# A minibinder against a Bacteroidota imine deaminase

The target was a reactive intermediate/imine deaminase from Bacteroidota: MKKITSVHTPSAPPALGPYSQAVASGGFLFVSGQLGLDPATGKLAGPSKEEEIEQVFKNAGHILEAAGCRFEDVVKCTGFLTDIADFPLFNTIYAKYFREPFPARAVFEVAALPVKGAVAELEIIAKMTDNLSM

The starting design was a 75-residue minibinder: RWRVESEPVSPDYDDLDPADAQRVVDEAAAEGLTNQEAAERLFALAEEKGVWTRFLIEDDDGDETIAAPRNPRDR

The site lay mainly along the target's N-terminal stretch, from K3 through a short strand (T5 to H8) to the loop at P10. Beside it were the end of a target helix (E65 to A67) and the C-terminal tail around L132. The binder's third strand paired with the target strand through backbone hydrogen bonds from binder E64, I66 and A68. The binder's second helix covered target H8 and P10, while its first two strands faced the target's helix end and tail.

Every structure and binding outcome described here came from computation, and none was measured. Each round made one or two swaps in the running best, which at first was the starting design.

## The rim of the interface

Round 1 made the binder swaps R54Q and R70Q. R54, on the second strand, had hydrogen-bonded to the backbone of target E65 and A66 and rested against target A67 and L132. R70, in the loop after the third strand, had lain against target P10 and bonded to its backbone.

Predicted affinity was much lower, and the variant had no reliable docked position. Arginine can donate several hydrogen bonds to exposed carbonyls, such as those at the end of a helix, and glutamine is shorter and uncharged. Losing that reach probably mattered, although the cost could not be divided between the two swaps.

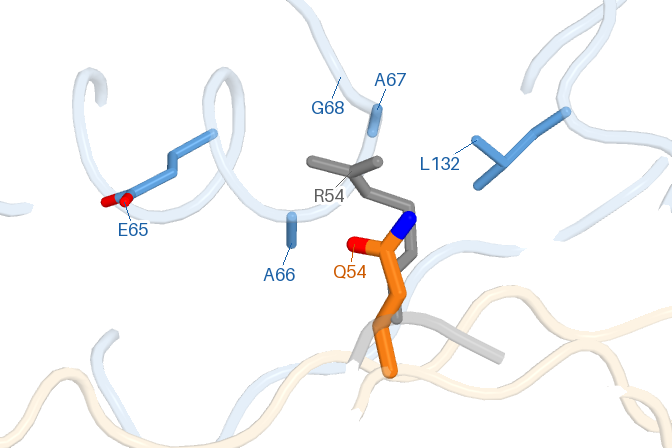
R54Q is shown near target E65, A66, A67 and L132, with the old side chain in gray, the new one in orange and target residues in blue. The close-ups each come from a single predicted structure, whose polar contacts are dashed; some don't hold up in repeat predictions, and the text doesn't count them.

Round 2 tried G62Q at the start of the binder's third strand, where the glycine had only grazed target K3.

This gave a much lower predicted affinity and no dependable model of the complex. So faint a contact could not explain the result. Glycine tolerates backbone angles that other residues resist, and it may have been needed for the turn into the pairing strand.

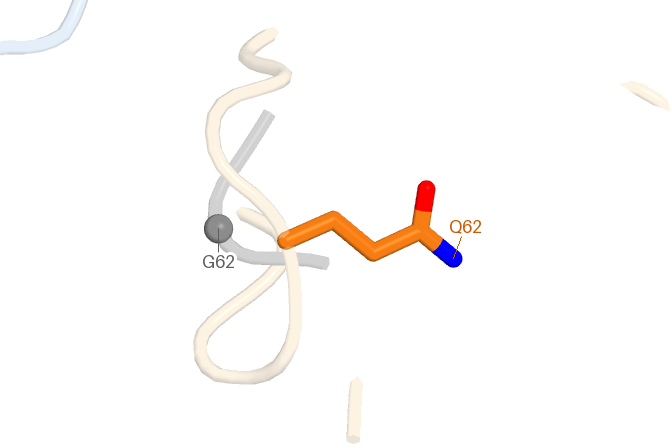
G62Q is laid onto the earlier design's pose, with no target residue close enough to be drawn.

In round 3, E58Y was combined with G62K. Binder E58, on the second strand, had formed a salt bridge with target K3, the lysine that G62 brushed.

Predicted affinity was again far lower, with the binder's placement uncertain. The swaps removed an attraction to target K3 and put a like charge near it. However, replacing the glycine had been enough to do comparable damage in round 2, so this said little about E58 itself.

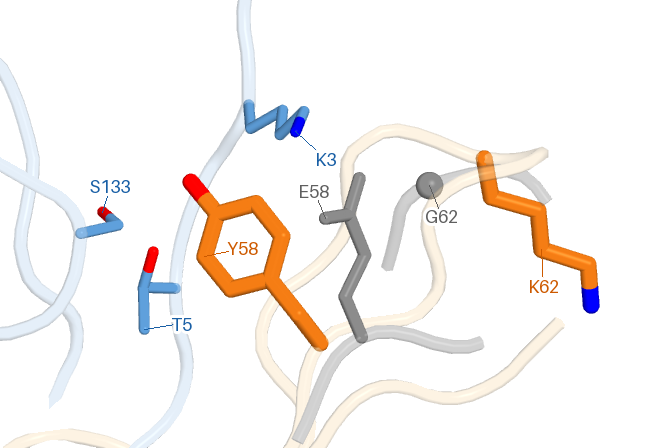
E58Y and G62K are laid onto the earlier design's pose, near target K3, T5 and S133.

## The pocket around target H8

Round 4 paired F43Y with T65I. Binder F43, on the second helix, had sat against target H8 and P10. Binder T65, on the third strand, had hydrogen-bonded to target S6.

Predicted affinity was higher, and this variant became the running best. Y43 kept both ring contacts and added hydrogen bonds to the side chain and backbone of target H8. I65 gave up the bond to target S6 and leaned on H8, while binder Q36 took over from E40 as a hydrogen-bond partner of that histidine. A snugger enclosure of H8, with a hydroxyl to satisfy its polar atoms, was a plausible reason, but neither swap was tested alone.

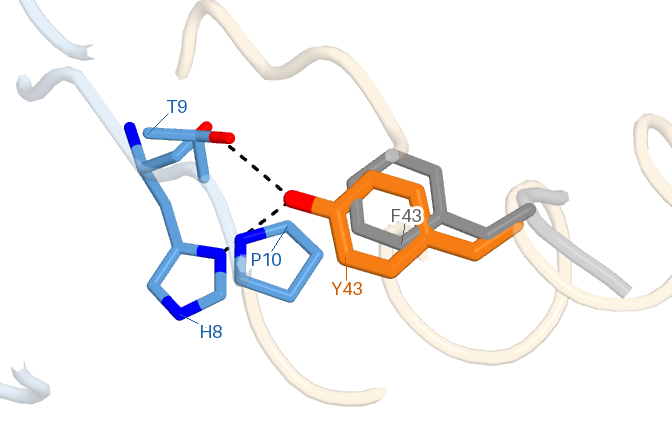
F43Y is shown with target H8, T9 and P10.

Round 5 introduced Q36M on the binder's second helix. The glutamine had both touched target H8 and hydrogen-bonded to it.

Predicted affinity was essentially unchanged, so the swap was not kept. M36 still lay against the histidine without the hydrogen bond, and binder I65 lost its contact there. Either that bond was worth little, or methionine's nonpolar surface made up for it.

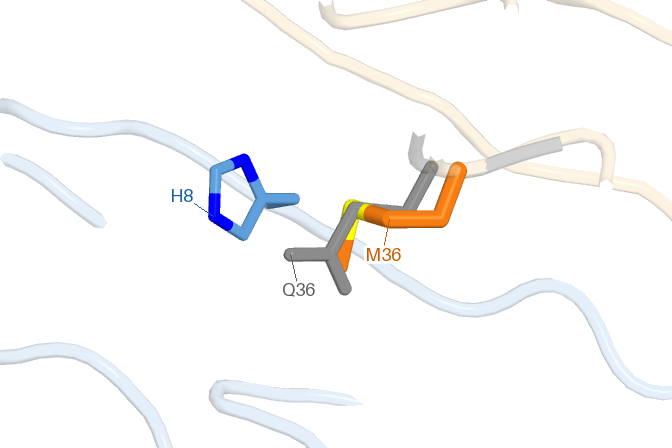
Q36M is shown beside target H8.

## The hairpin beside the target's two ends

Round 6 made the swap L56D on the binder's second strand, where the leucine had nestled against target L132.

The predicted affinity was much lower, and no convincing bound arrangement emerged. Aspartate put a charge against a hydrophobic side chain, where shedding water would be costly. It is also a poor strand former, which may have added to the loss.

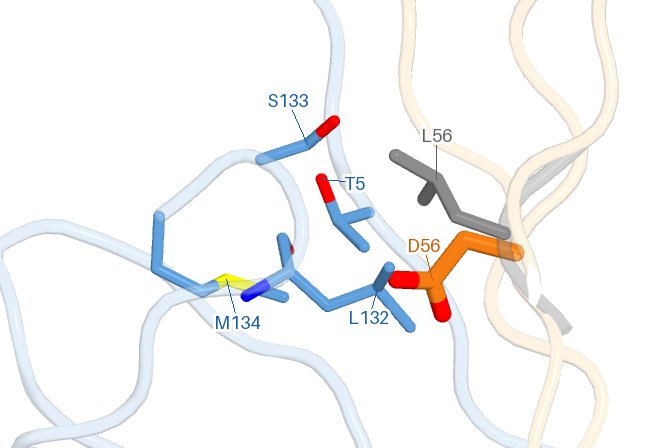
L56D is laid onto the earlier design's pose, near target T5, L132, S133 and M134.

Round 7 combined E5P with L56E. Binder E5, on the first strand, had hydrogen-bonded to target S133, next to where L56 met target L132.

Once more, predicted affinity was far lower and the docking unreliable. Glutamate presumably suited the nonpolar patch no better than aspartate had. Proline, which lacks a backbone NH, could also have disrupted the binder's sheet, so either swap might have been responsible.

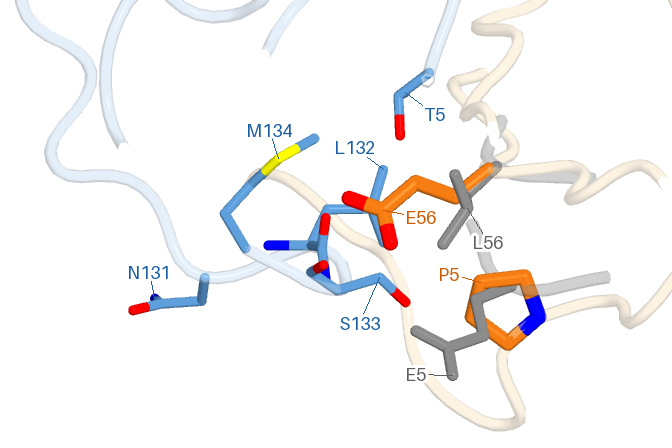
L56E and E5P are laid onto the earlier design's pose, near target T5 and N131 to M134.

Round 8 tested L56V, again replacing the binder leucine that touched target L132.

Predicted affinity stayed about level, and the running best kept its leucine. V56 maintained the contact, although binder R54 no longer touched target L132 and binder E64 lost one hydrogen bond to target S6. Alongside the two acidic variants, this suggested that the position needed a nonpolar, strand-compatible residue, with some freedom in size.

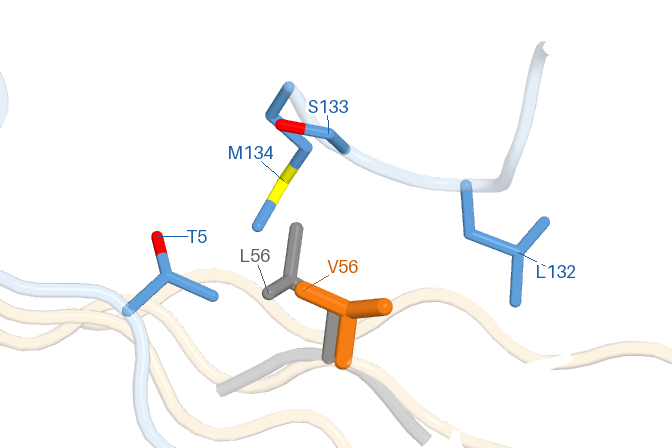
L56V is shown with target T5, L132, S133 and M134.

Round 9 brought D63Q to the binder's third strand. The aspartate had made only glancing contact with target K3.

There was no appreciable change in predicted affinity, and the swap was dropped. Q63 had no persistent partner on the target. Unlike the neighboring glycine, this side chain appeared to matter little to either the fold or the interface.

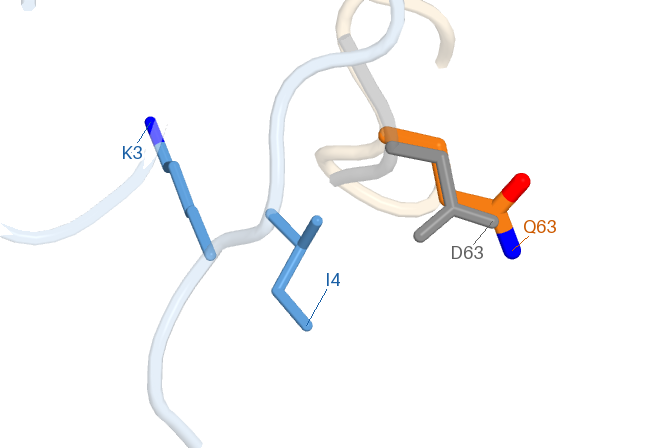
D63Q is shown near target K3 and I4.

## Side chains flanking the paired strands

Round 10 made the swaps R3N and Y43T. Binder R3, on the first strand, had had no lasting target contact. Binder Y43 had covered target H8 and P10 and formed two hydrogen bonds with H8.

Predicted affinity was lower. N3 also stayed clear of the target, while T43 reached only P10. Binder Q36 lost its hold on target H8, and R70 lost its backbone bond to target P10, though binder E40 and R70 picked up contacts with H8 and S11 respectively. Threonine was probably too short to replace the ring and its hydroxyl, but a contribution from R3N could not be excluded.

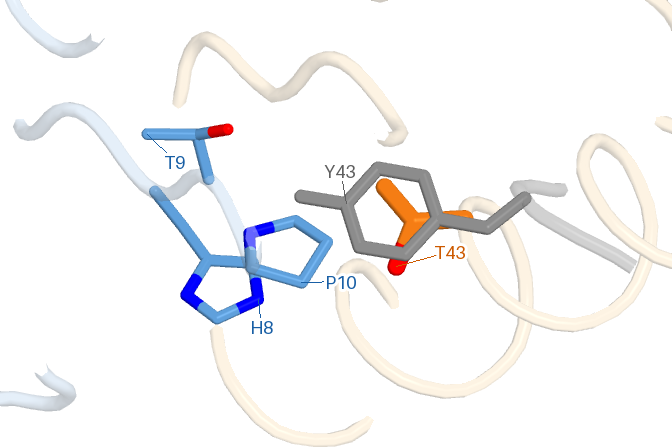
Y43T is shown with target H8, T9 and P10.

Round 11 joined E5V to I65Y. Binder E5 had bonded to target S133, and binder I65 had leaned on target H8.

This variant's predicted affinity was much lower. V5 touched target L132 and M134, binder E58 also met M134, and Y65 still contacted H8. However, the hydrogen bond from binder Q36 to target H8 disappeared, as did one from binder E64 to target S6. The tyrosine may have crowded the histidine's surroundings, or the lost bond to S133 may have mattered.

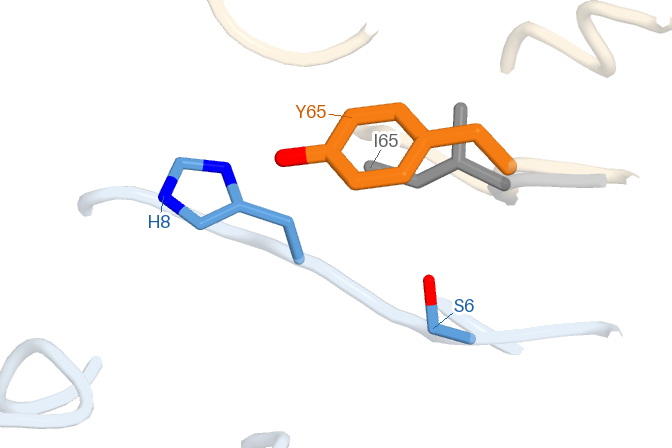
I65Y is shown with target S6 and H8.

Round 12 tried E5L with A68F, again removing the glutamate that bonded to target S133. Binder A68 had made main-chain hydrogen bonds to target H8 and T9, with its methyl group against target A66.

Predicted affinity was far lower here too. L5 touched target M134. F68 kept the backbone bonds and contacted target E65 and A66, while binder W52 lost its contact with target E65. The ring may have been too bulky for the space, although the change at binder position 5 was an equally possible cause.

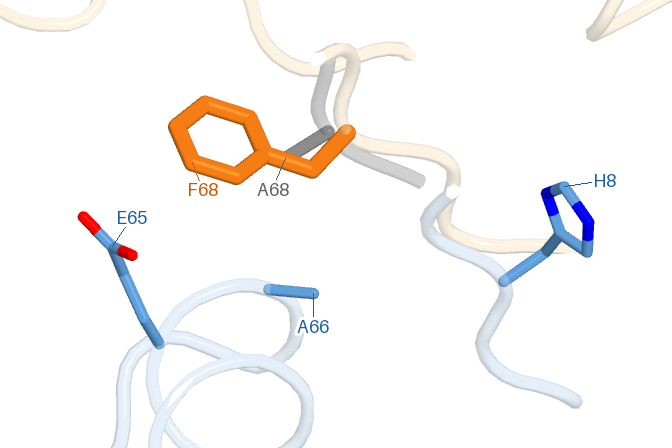
A68F is shown with target H8, E65 and A66.

Round 13 combined Q36M with P69S. Binder Q36 had touched and bonded to target H8, and binder P69, just past the third strand, had skimmed target P10 and S11.

Predicted affinity was higher, and both swaps entered the running best. M36 lay against target H8, and S69 was as marginal a contact as the proline. Binder I65 lost its contact with H8, and R54 its bond to target A66, so the contacts did not explain the gain. Because Q36M alone had been neutral, the result pointed to P69S, by itself or together with the methionine. A more flexible loop was one possible reason.

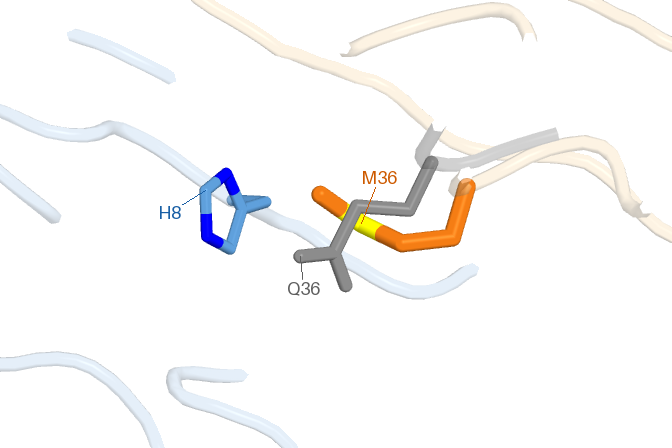
Q36M is shown next to target H8.

## Along the binder's pairing strand

Round 14 made the swaps E64Y and A67N. Binder E64 had touched target K3 and T5, forming a salt bridge with the first and a hydrogen bond with the second, and its backbone had paired with target S6. Binder A67 had lightly brushed target H8.

Predicted affinity was much lower, and the complex could not be modelled with confidence. A rigid ring might have fitted poorly beside target T5, or asparagine, which tends to disfavor strands, might have disturbed the pairing. The round could not distinguish these.

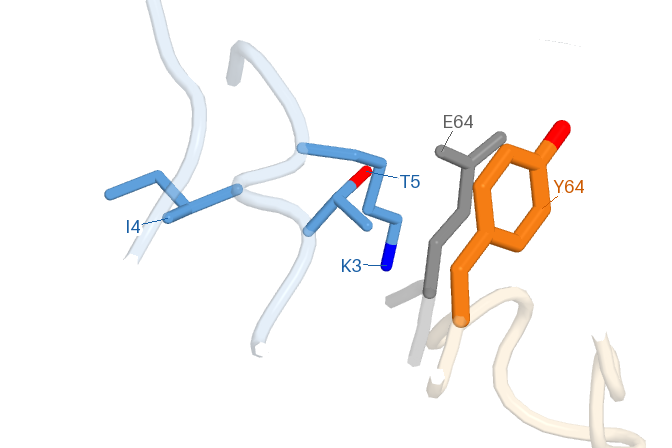
E64Y is shown near target K3, I4 and T5.

Round 15 paired E40K with A68V. Binder E40, on the second helix, had by then only grazed target H8. Binder A68 had bonded through its backbone to target H8 and T9 and touched target A66.

The outcome was a far lower predicted affinity. K40 found no stable partner, and V68 kept the alanine's contacts. Binder V9 came away from target E65, and R54 lost close contact with target A66 and G68 despite regaining a backbone bond to A66. As in round 12, a larger residue at binder position 68 may have nudged neighbors off the target helix, though the charge reversal could also have contributed.

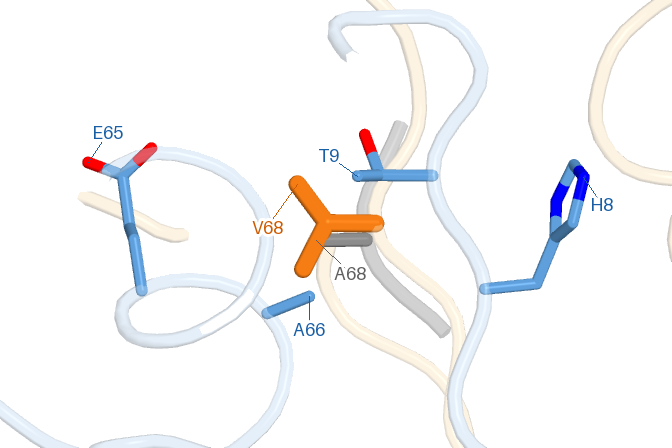
A68V is shown with target H8, T9, E65 and A66.

Round 16 tested E64R alone, replacing the binder glutamate that had formed a salt bridge with target K3, a hydrogen bond with T5 and a backbone pairing with S6.

Predicted affinity was higher, making this the running best. R64 gave up the salt bridge and the bond to target T5, but still lay along T5, kept the pairing and added another hydrogen bond to S6. Binder R54 left target G68, bonded to the backbone of target A66 and gained a salt bridge with target D130. The bridge to K3 was therefore dispensable. A long, flexible side chain may have let the strands settle better, with part of the benefit arising at R54.

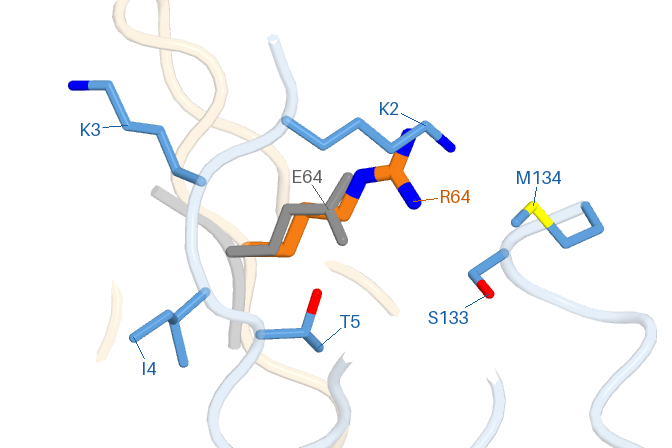
E64R is shown with target K2 to T5, S133 and M134.

Round 17 combined R3M with Y43W. Binder R3 had just reached target S133, while Y43 had rested on target H8 and P10 and bonded twice to H8.

Predicted affinity was much lower. M3 made no sustained contact, and W43 spread over target H8, T9 and P10 without either hydrogen bond. Binder R54 traded its bonds to target A66 and D130 for contacts with target A67 and G68. Binder I65 touched H8 again, and binder E7 moved away from the like-charged D130. Extra surface apparently did not compensate for the lost polar bonds, though R3M was never tested separately.

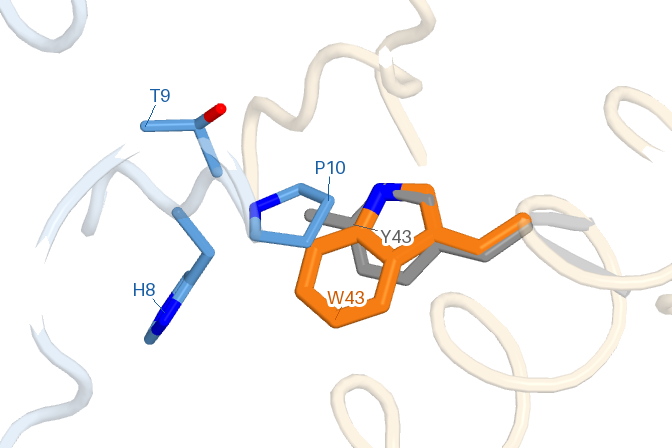
Y43W is shown with target H8, T9 and P10.

## The whole interface

The best design overall came from round 16 and carried Q36M, F43Y, E64R, T65I and P69S. Its predicted affinity was much higher than the starting design's, and its interface was modelled with confidence.

Its sequence was: RWRVESEPVSPDYDDLDPADAQRVVDEAAAEGLTNMEAAERLYALAEEKGVWTRFLIEDDDGDRIIAASRNPRDR

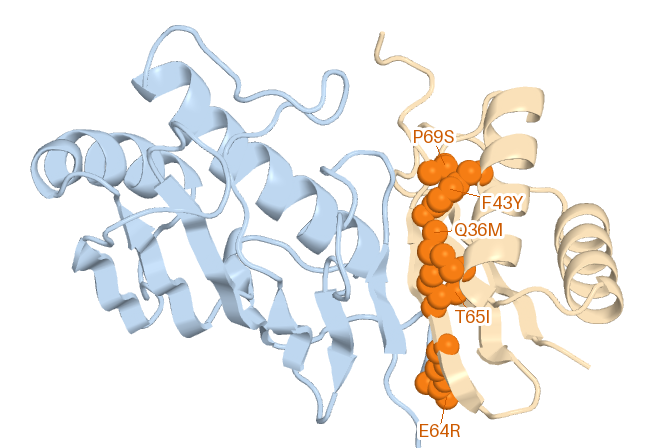
The final complex is shown with the target in pale blue, the binder in pale orange and the side chains that differ from the start as orange spheres.

The predictions favored a binder that paired with target S6 to H8 through the backbone of its positions 64, 66 and 68. Arginine was preferred at 64, with I66 against target T5 and a small alanine at 68. Around target H8 and P10, they favored tyrosine at binder position 43, offering both a ring and a hydroxyl, while position 36 accepted glutamine or methionine. Serine at 69 was favored in the company of M36.

On the other flank, target L132 called for leucine or valine at binder position 56, and binder V9 and W52 rested on target E65. The best model also retained two binder arginines, R54 for target A66 and D130, and R70 for the backbone of target P10.

The clearest things to avoid, by these predictions, were an acidic residue at binder position 56 and the loss of G62. Paired swaps gave less certain warnings against replacing binder E5, exchanging both arginines for glutamine, enlarging positions 65, 67 or 68, and putting threonine or tryptophan at 43.